The target was a PCRF domain-containing protein from Nitrospirota, possibly a single domain of it, with the sequence: MDNEDSNVRQLIGEITALVTALPPALERRAAEIEANGKDSDMVDKLMKGADVMRDSGHVYVTWARHYAGLSEGNTEDINEAEFSV

The starting design was a 70-residue minibinder: MSKLLKELIFLRDQAEATINDIIAKAESGELEIVEEPGEGPEIISIEDFKKMIEFGNALSDTIDVLAKEQ

Predicted structure:
């Protein structure tokens, strides 16, 4: 029964997608507010939030993967061939 | 409530749960917070832990900003 492994993978996938998509979504919202000539303080705060999330989000995702047990010996083939730096 | 705000709240709740669990495990000795860079289910560097806290704080601040717009 691998239902819990599947649920964990799906949760991590959802978290990763959000960490990737949220910074540009916040910037888009800030641009909409700025275009309406409103609240430059809110624009600055949304842009700052996007920057912090972009910078720190990768650390959270990496740790969430490790904590969620993706190291259970089921190698994802993270593809060291693709990771040829 | 907007989709953007719902997504932020979901992620904030996940980050807070993770941070609280790390604190609990550090207090019980099941996990070590260390000064040197490192990763693993039983260790986290202090720098990475601080970044995770920054991430959670940014989510909370952004939620507050968008909630005022609503």
């Amino acid at each position: 029964m691998d239902n819990e492994d599947s649920n964990v993978r799906q949760l991590i996938g959802e978290i990763t997608a959000l960490v990737t998509a949220l910074p540009p979504a916040l910037e888009r919202r800030a641009a909409e507010i700025e275009a309406n000539g409103k609240d430059s303080d809110m624009v600055d705060k949304l842009m700052k939030g996007a920057d912090v999330m972009r910078d720190s989000g990768h650390v959270y995702v990496t740790w969430a993967r490790h904590y969620a047990g993706l190291s259970e010996g089921n190698t994802e083939d993270i593809n060291e061939a693709e990771f040829s730096v | 409530m907007s989709k953007l705000l719902k997504e932020l709240i979901f992620l904030r709740d996940q980050a807070e749960a993770t941070i609280n669990d790390i604190i609990a495990k550090a207090e019980s000795g099941e996990l070590e917070i260390v000064e040197e860079p490192g990763e693993g289910p039983e260790i986290i560097s202090i720098e990475d832990f601080k970044k995770m806290i920054e991430f959670g704080n940014a989510l909370s601040d952004t939620i507050d900003v968008l909630a005022k717009e609503q």

The site was a largely hydrophobic surface on the target's helices. The binder's first helix ran from target Leu26 and Arg29, past Leu18 and Ile15, to Tyr60 and Tyr67. Its second ran back from target Trp63, across Met53, to Leu46 and Met42. All structures and binding effects described here were computed, and none was measured experimentally. Each variant carried mutations in the binder and was compared with the incumbent, the best design up to that point.

## Variant 1: Ile22His/Ile43Gln

Binder Ile22, in the first helix, had no stable target contact, and Ile43, on a strand, only grazed target Trp63. With both mutated, the predicted verdict was essentially no change in binding. His22 packed against target Trp63, but binder Gln14 lost a backbone hydrogen bond to target Tyr60, so gains and losses may have cancelled.

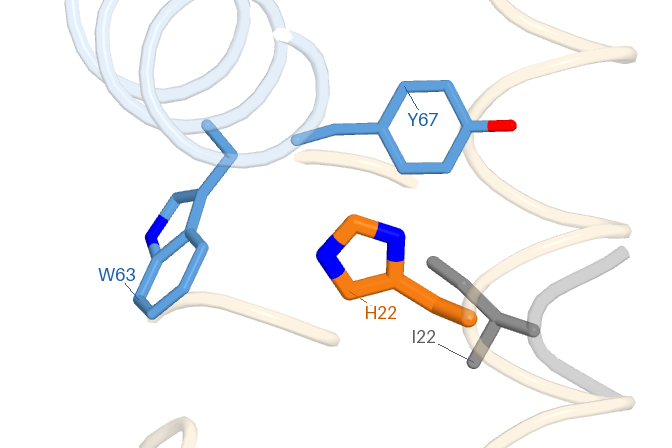
Ile22His beside target Trp63 and Tyr67, with the old side chain gray, the new one orange and target residues blue. Only one of the repeated predictions is pictured each time, with dashes for its possible hydrogen bonds; the discussion ignores those that don't recur across predictions.

## Variant 2: Glu39Thr/Val65Thr

Binder Glu39 lay in a loop with no regular target partner, while Val65, in the second helix, rested on target Met42, Lys45 and Leu46. Predicted affinity came out about even with the incumbent. Thr65 kept target Met42 and Leu46 but lost Lys45; its valine-like shape apparently sufficed in this background.

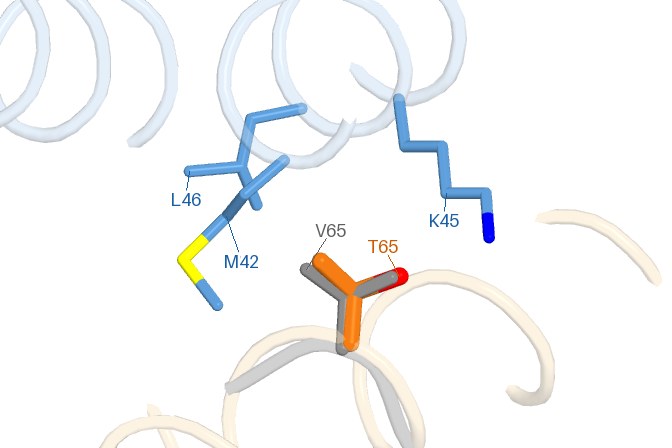
Val65Thr with target Met42, Lys45 and Leu46.

## Variant 3: Glu69Asp

Near the end of the second helix, binder Glu69 formed a salt bridge with target Arg29 and touched Met42. Modelled binding showed parity with the incumbent, which remained the starting design. The shorter Asp69 kept both contacts and added a bridge to target Lys38, perhaps worth little because water competes for exposed charges.

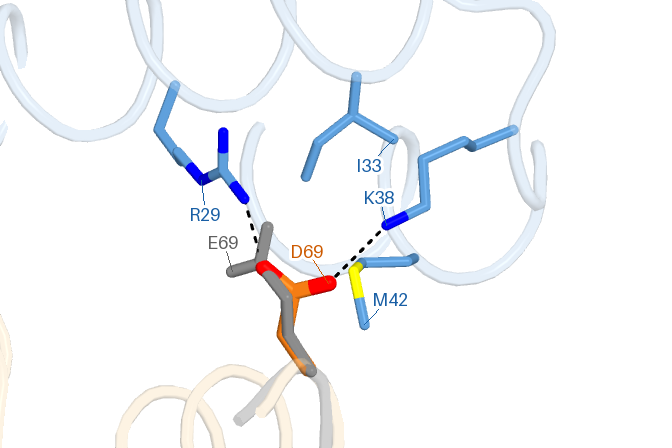
Glu69Asp with target Arg29, Ile33, Lys38 and Met42.

## Variant 4: Ala17Gly/Asp21Glu

In the first helix, binder Ala17 made no lasting target contact, and Asp21 both packed against and hydrogen-bonded to target Tyr67. Predicted binding went up, and both mutations were carried forward. Glu21 kept the packing without the hydrogen bond, and Gly17 remained unengaged. Binder Leu11, Thr18 and Ile22 gained contacts with target Tyr60, Trp63 and Tyr67, respectively. The helix may have settled better against these aromatics, though neither mutation could be credited alone.

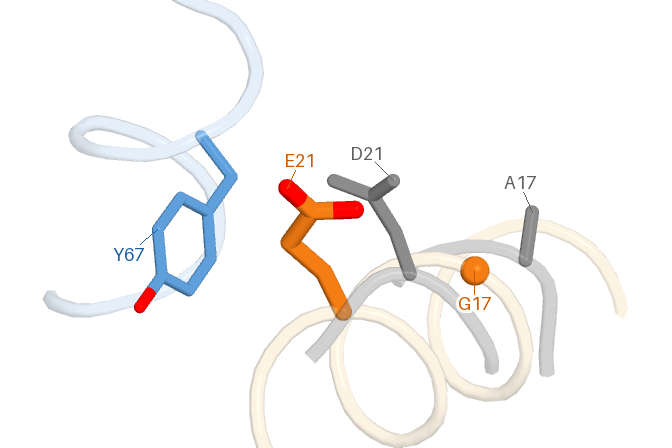
Asp21Glu and Ala17Gly with target Tyr67.

## Variant 5: Leu4Asp/Ile44Trp

Binder Leu4, early in the first helix, lay against target Leu26 and Arg29, and the strand residue Ile44 against target Trp63. Binding was predicted to deteriorate sharply. Asp4 formed a salt bridge with target Arg29 but gave up Leu26, while Trp44 touched target Thr62 and Trp63. A charge pair may have been poor compensation for hydrophobic packing, although the bulky tryptophan could also have contributed.

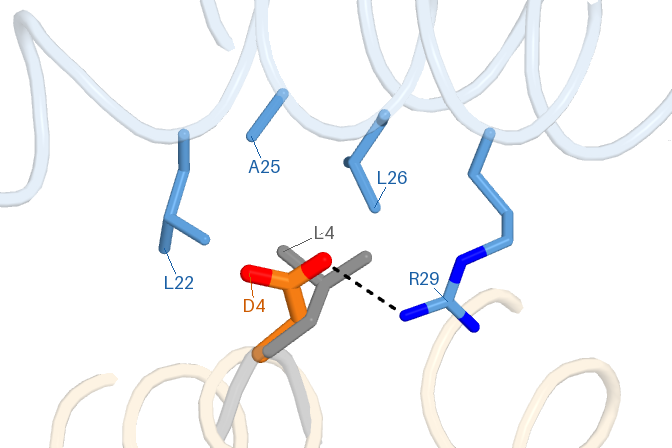
Leu4Asp with target Leu22, Ala25, Leu26 and Arg29.

## Variant 6: Ala58Leu/Leu59Trp

Midway along the second helix, binder Ala58 touched target Val52, and Leu59 touched target Met53. When both were enlarged, the computed verdict was severe impairment. The binder could not be placed reliably, so no new contacts could be read. Overcrowding of a closely fitted surface was a plausible cause.

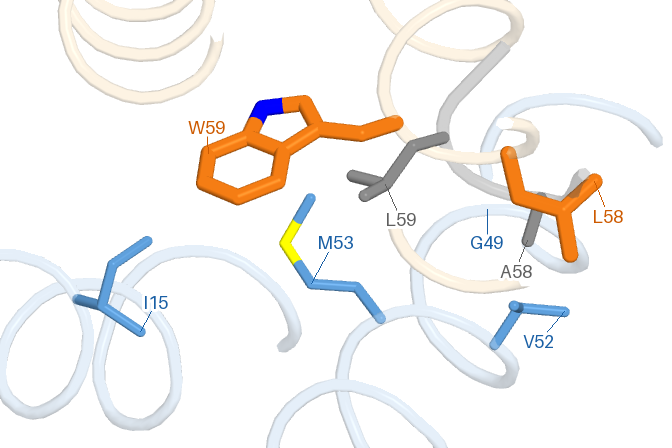
Ala58Leu and Leu59Trp with target Ile15, Gly49, Val52 and Met53.

## Variant 7: Ser60Ile/Asp61Val

Neither Ser60 nor Asp61, in the binder's second helix, consistently touched the target. Predicted affinity came out ahead, and this variant became the incumbent. Val61 packed against target Lys45, while Ile60 found no steady partner. Binder Leu8 exchanged target Met53 for Leu26, and binder Thr62 gained target Leu46. Nonpolar contact with the lysine's hydrocarbon stem may have helped, but the two mutations were not separated.

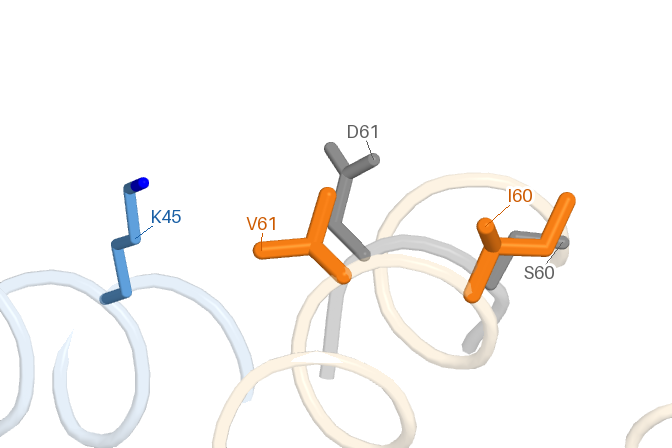
Asp61Val and Ser60Ile with target Lys45.

## Variant 8: Leu31Tyr/Met52Val

Binder Leu31, in a loop, touched target Trp63, and Met52, in the second helix, spanned target Val59, Tyr60 and Trp63. The modelled result was a loss of binding relative to the incumbent. Val52 kept the same partners, whereas Tyr31 only brushed target Trp63, His66 and Tyr67. Looser packing around that tryptophan, or valine's lower helix propensity, could have been responsible.

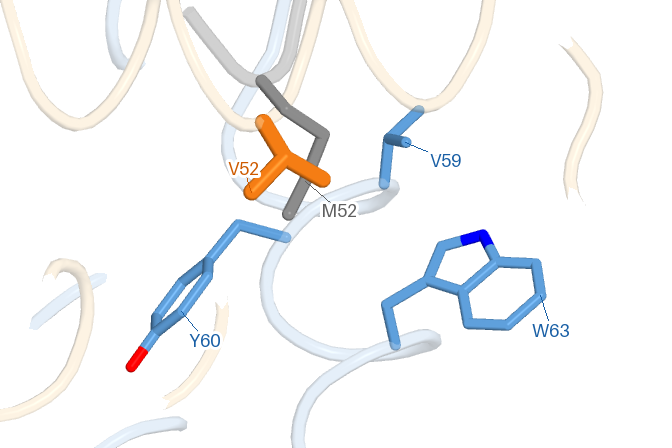
Met52Val with target Val59, Tyr60 and Trp63.

## Variant 9: Phe10Leu/Thr18Leu

In the first helix, binder Phe10 covered target Leu11 and Leu18, and Thr18 met target Tyr60, Trp63 and Tyr67. Predicted binding went down. Binder Leu18 added target Ala64, but Leu10 made no stable contact, and binder Leu11 lost target Ile15 and Val19. The aromatic ring's reach was probably missed, though its removal was not tested alone.

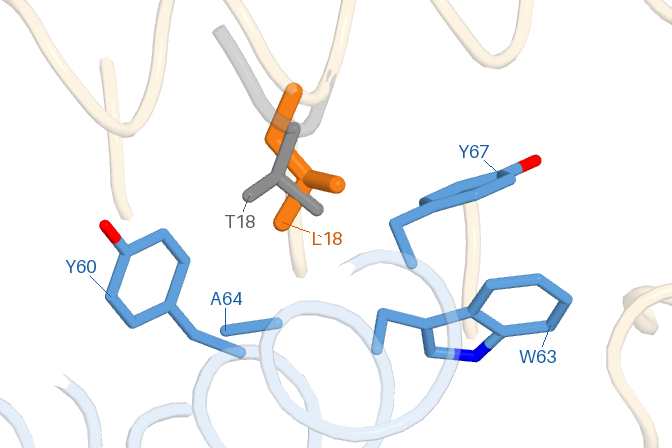
Thr18Leu with target Tyr60, Trp63, Ala64 and Tyr67.

## Variant 10: Thr18Phe/Glu54Val

Binder Thr18 faced the same aromatic cluster, and Glu54, in the second helix, skimmed target Val52. Binding was expected to persist roughly unchanged. Phe18 added target Ala64, and Val54 remained peripheral. Binder Leu11 and Glu21 lost target Tyr60 and Tyr67, respectively, while other contacts formed, suggesting that packing was merely redistributed.

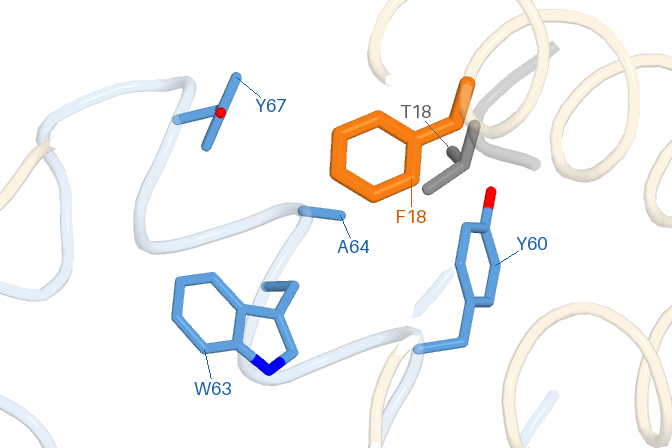
Thr18Phe with target Tyr60, Trp63, Ala64 and Tyr67.

## Variant 11: Val65Thr

Binder Val65, still against target Met42, Lys45 and Leu46, was now mutated alone. The predicted verdict was impaired binding. Thr65 again lost target Lys45, but so did binder Val61, and binder Lys68 came close to that like charge. Since the mutation had been tolerated in variant 2, its cost seemed to depend on the background, possibly on the packing acquired with Val61.

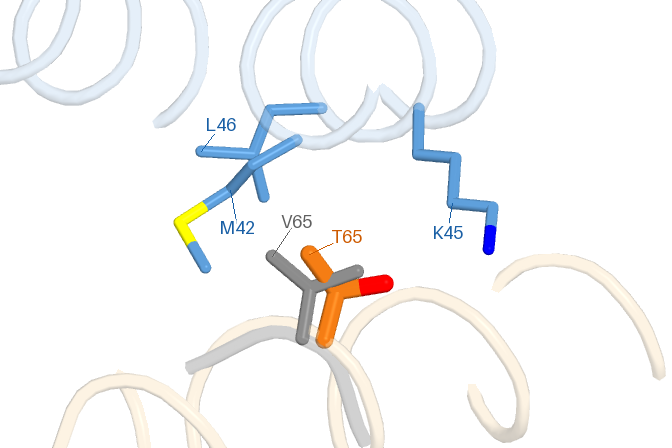
Val65Thr with target Met42, Lys45 and Leu46.

## Variant 12: Pro41Tyr/Phe55Trp

Binder Pro41, in a loop, touched target His66, and Phe55, in the second helix, lay over target Met53, Ser56, Gly57 and Tyr60. Computed affinity came out far behind the incumbent. Both new residues kept their partners, while binder Leu8 lost target Leu26 and binder Leu11 lost target Tyr60. These changes hardly explained so large a drop; the indole may have fitted poorly, or the loop may have needed proline's rigidity.

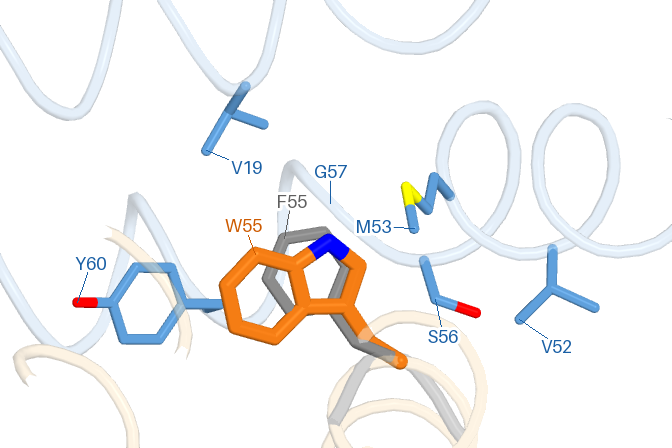
Phe55Trp with target Val19, Val52, Met53, Ser56, Gly57 and Tyr60.

## Variant 13: Lys25Val/Ile43Val

Binder Lys25, late in the first helix, leaned on target Tyr67, and Ile43 scarcely reached target Trp63. Modelling indicated a loss of binding against the incumbent. Both valines preserved those contacts, but binder Thr18 lost target Tyr67. A short, branched residue at position 25 may have supported packing around the tyrosine less well, although the contacts gave little evidence.

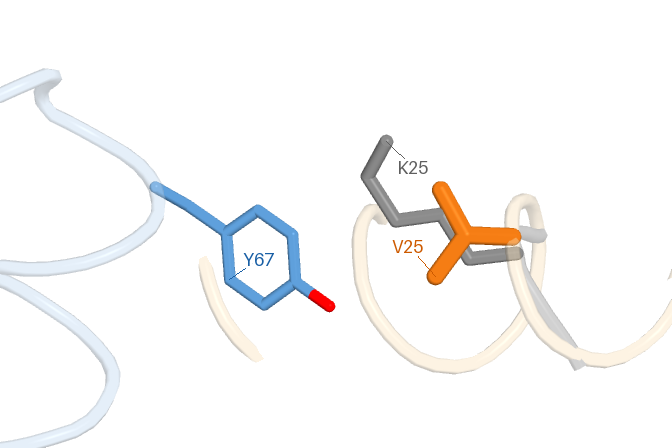
Lys25Val with target Tyr67.

## Variant 14: Leu8Tyr/Ile22Phe

In the first helix, binder Leu8 touched target Leu22 and Leu26, and binder Ile22 touched target Trp63 and Tyr67. Predicted binding fell. Both rings retained these partners, and Tyr8 also reached target Met53, which lost contact with binder Ala58 and Leu59. Added bulk on one helix may thus have displaced the other.

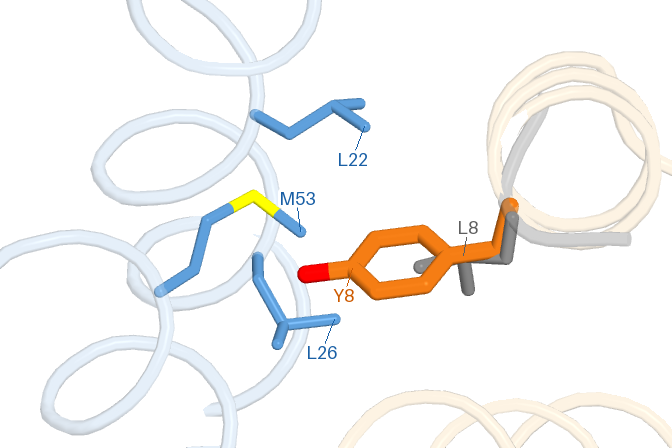
Leu8Tyr with target Leu22, Leu26 and Met53.

## Variant 15: Leu4Glu/Phe10Tyr

Binder Leu4 rested on target Leu26 and Arg29, and Phe10 on target Leu11 and Leu18. Binding was expected to deteriorate greatly, and no trustworthy bound arrangement emerged. Both mutations added polarity at hydrophobic contacts. Together with variant 5, this suggested that position 4 tolerated acids poorly, though each case included a second mutation.

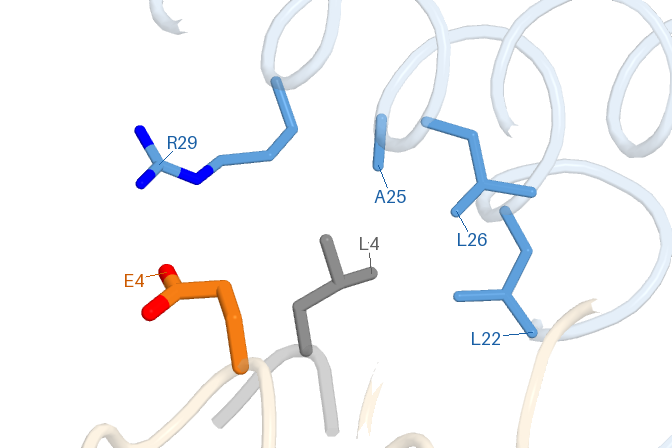
Leu4Glu, with the variant laid onto the earlier design's pose, beside target Leu22, Ala25, Leu26 and Arg29.

## Variant 16: Met52Tyr/Glu69Phe

Binder Met52 contacted target Val59, Tyr60 and Trp63, while Glu69 paired with target Arg29 and touched Ile33. With both aromatics introduced, the predicted verdict was a large impairment. Tyr52 lost target Val59, and Phe69 packed against target Ile33, Lys38 and Met42 without the salt bridge. Either the lost charge or the replacement of flexible methionine by a rigid ring could have been costly.

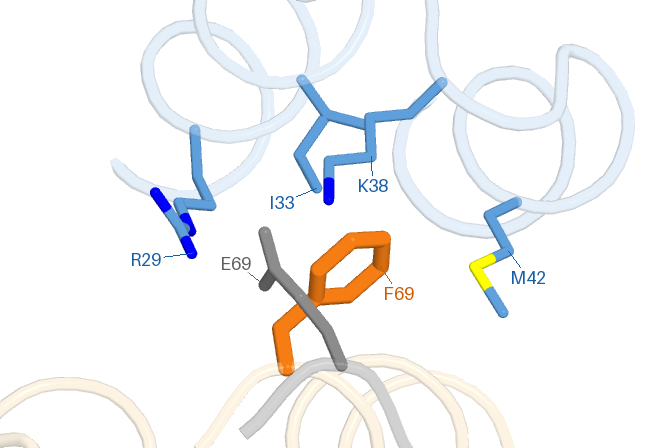
Glu69Phe with target Arg29, Ile33, Lys38 and Met42.

## Variant 17: Ile23Arg

Binder Ile23, in the first helix, had no persistent target contact. Predicted affinity came out ahead of the incumbent, and the mutation was kept. Arg23 hydrogen-bonded to the backbone of target Ser84. Binder Arg12 also gained a hydrogen bond to the backbone of target Asp77 and a salt bridge with Glu80. The long hydrogen-bond donor at position 23 probably helped secure the target's C-terminal tail along the binder.

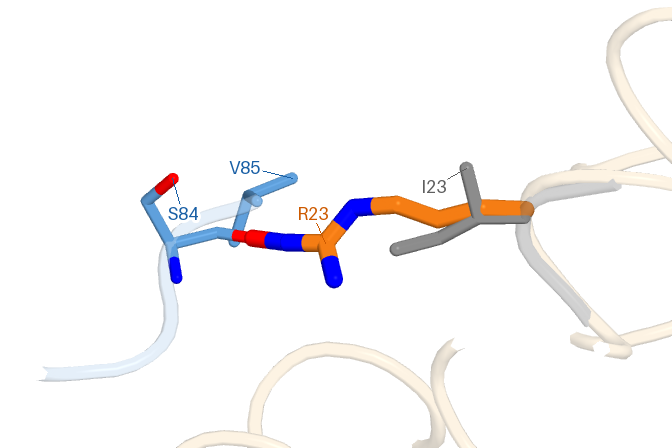
Ile23Arg, with the old binder laid onto the new pose, beside target Ser84 and Val85.

## The resulting design and the target's preferences

The best design carried Ala17Gly/Asp21Glu/Ile23Arg/Ser60Ile/Asp61Val: MSKLLKELIFLRDQAEGTINEIRAKAESGELEIVEEPGEGPEIISIEDFKKMIEFGNALIVTIDVLAKEQ

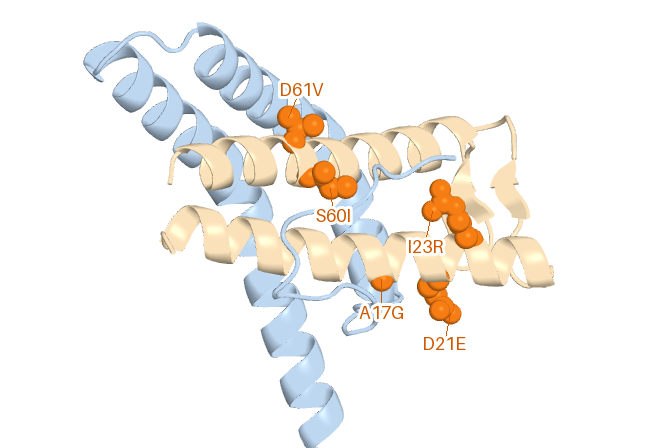
The whole final complex, with the target pale blue, the binder pale orange and side chains that differ from the start as orange spheres.

This design was predicted to bind far better than the starting one, through a confidently modelled interface. All the retained mutations lay outside the original hydrophobic core.

The predictions favored preserving that core: binder Leu4, Leu8, Phe10 and Leu11 against the target's aliphatic residues, Met52 and Phe55 around target Tyr60, and Ala58 and Leu59 over target Met53. They disfavored variants with acids at binder position 4, larger residues at 8, 55, 58 and 59, or replacements at 10 and 52, although all these lessons came from paired mutations. Position 18 appeared more tolerant of bulk.

At the margins, the predictions favored binder valines at 61 and 65 beside target Lys45, long side chains at 21 and 25 beside target Tyr67, and an acid of either length at 69 for target Arg29. They also favored engaging the target's tail, with binder Arg12 and Arg23 supplying hydrogen bonds and binder Ile19, Ile53 and Ile60 offering a hydrophobic surface to target Phe83.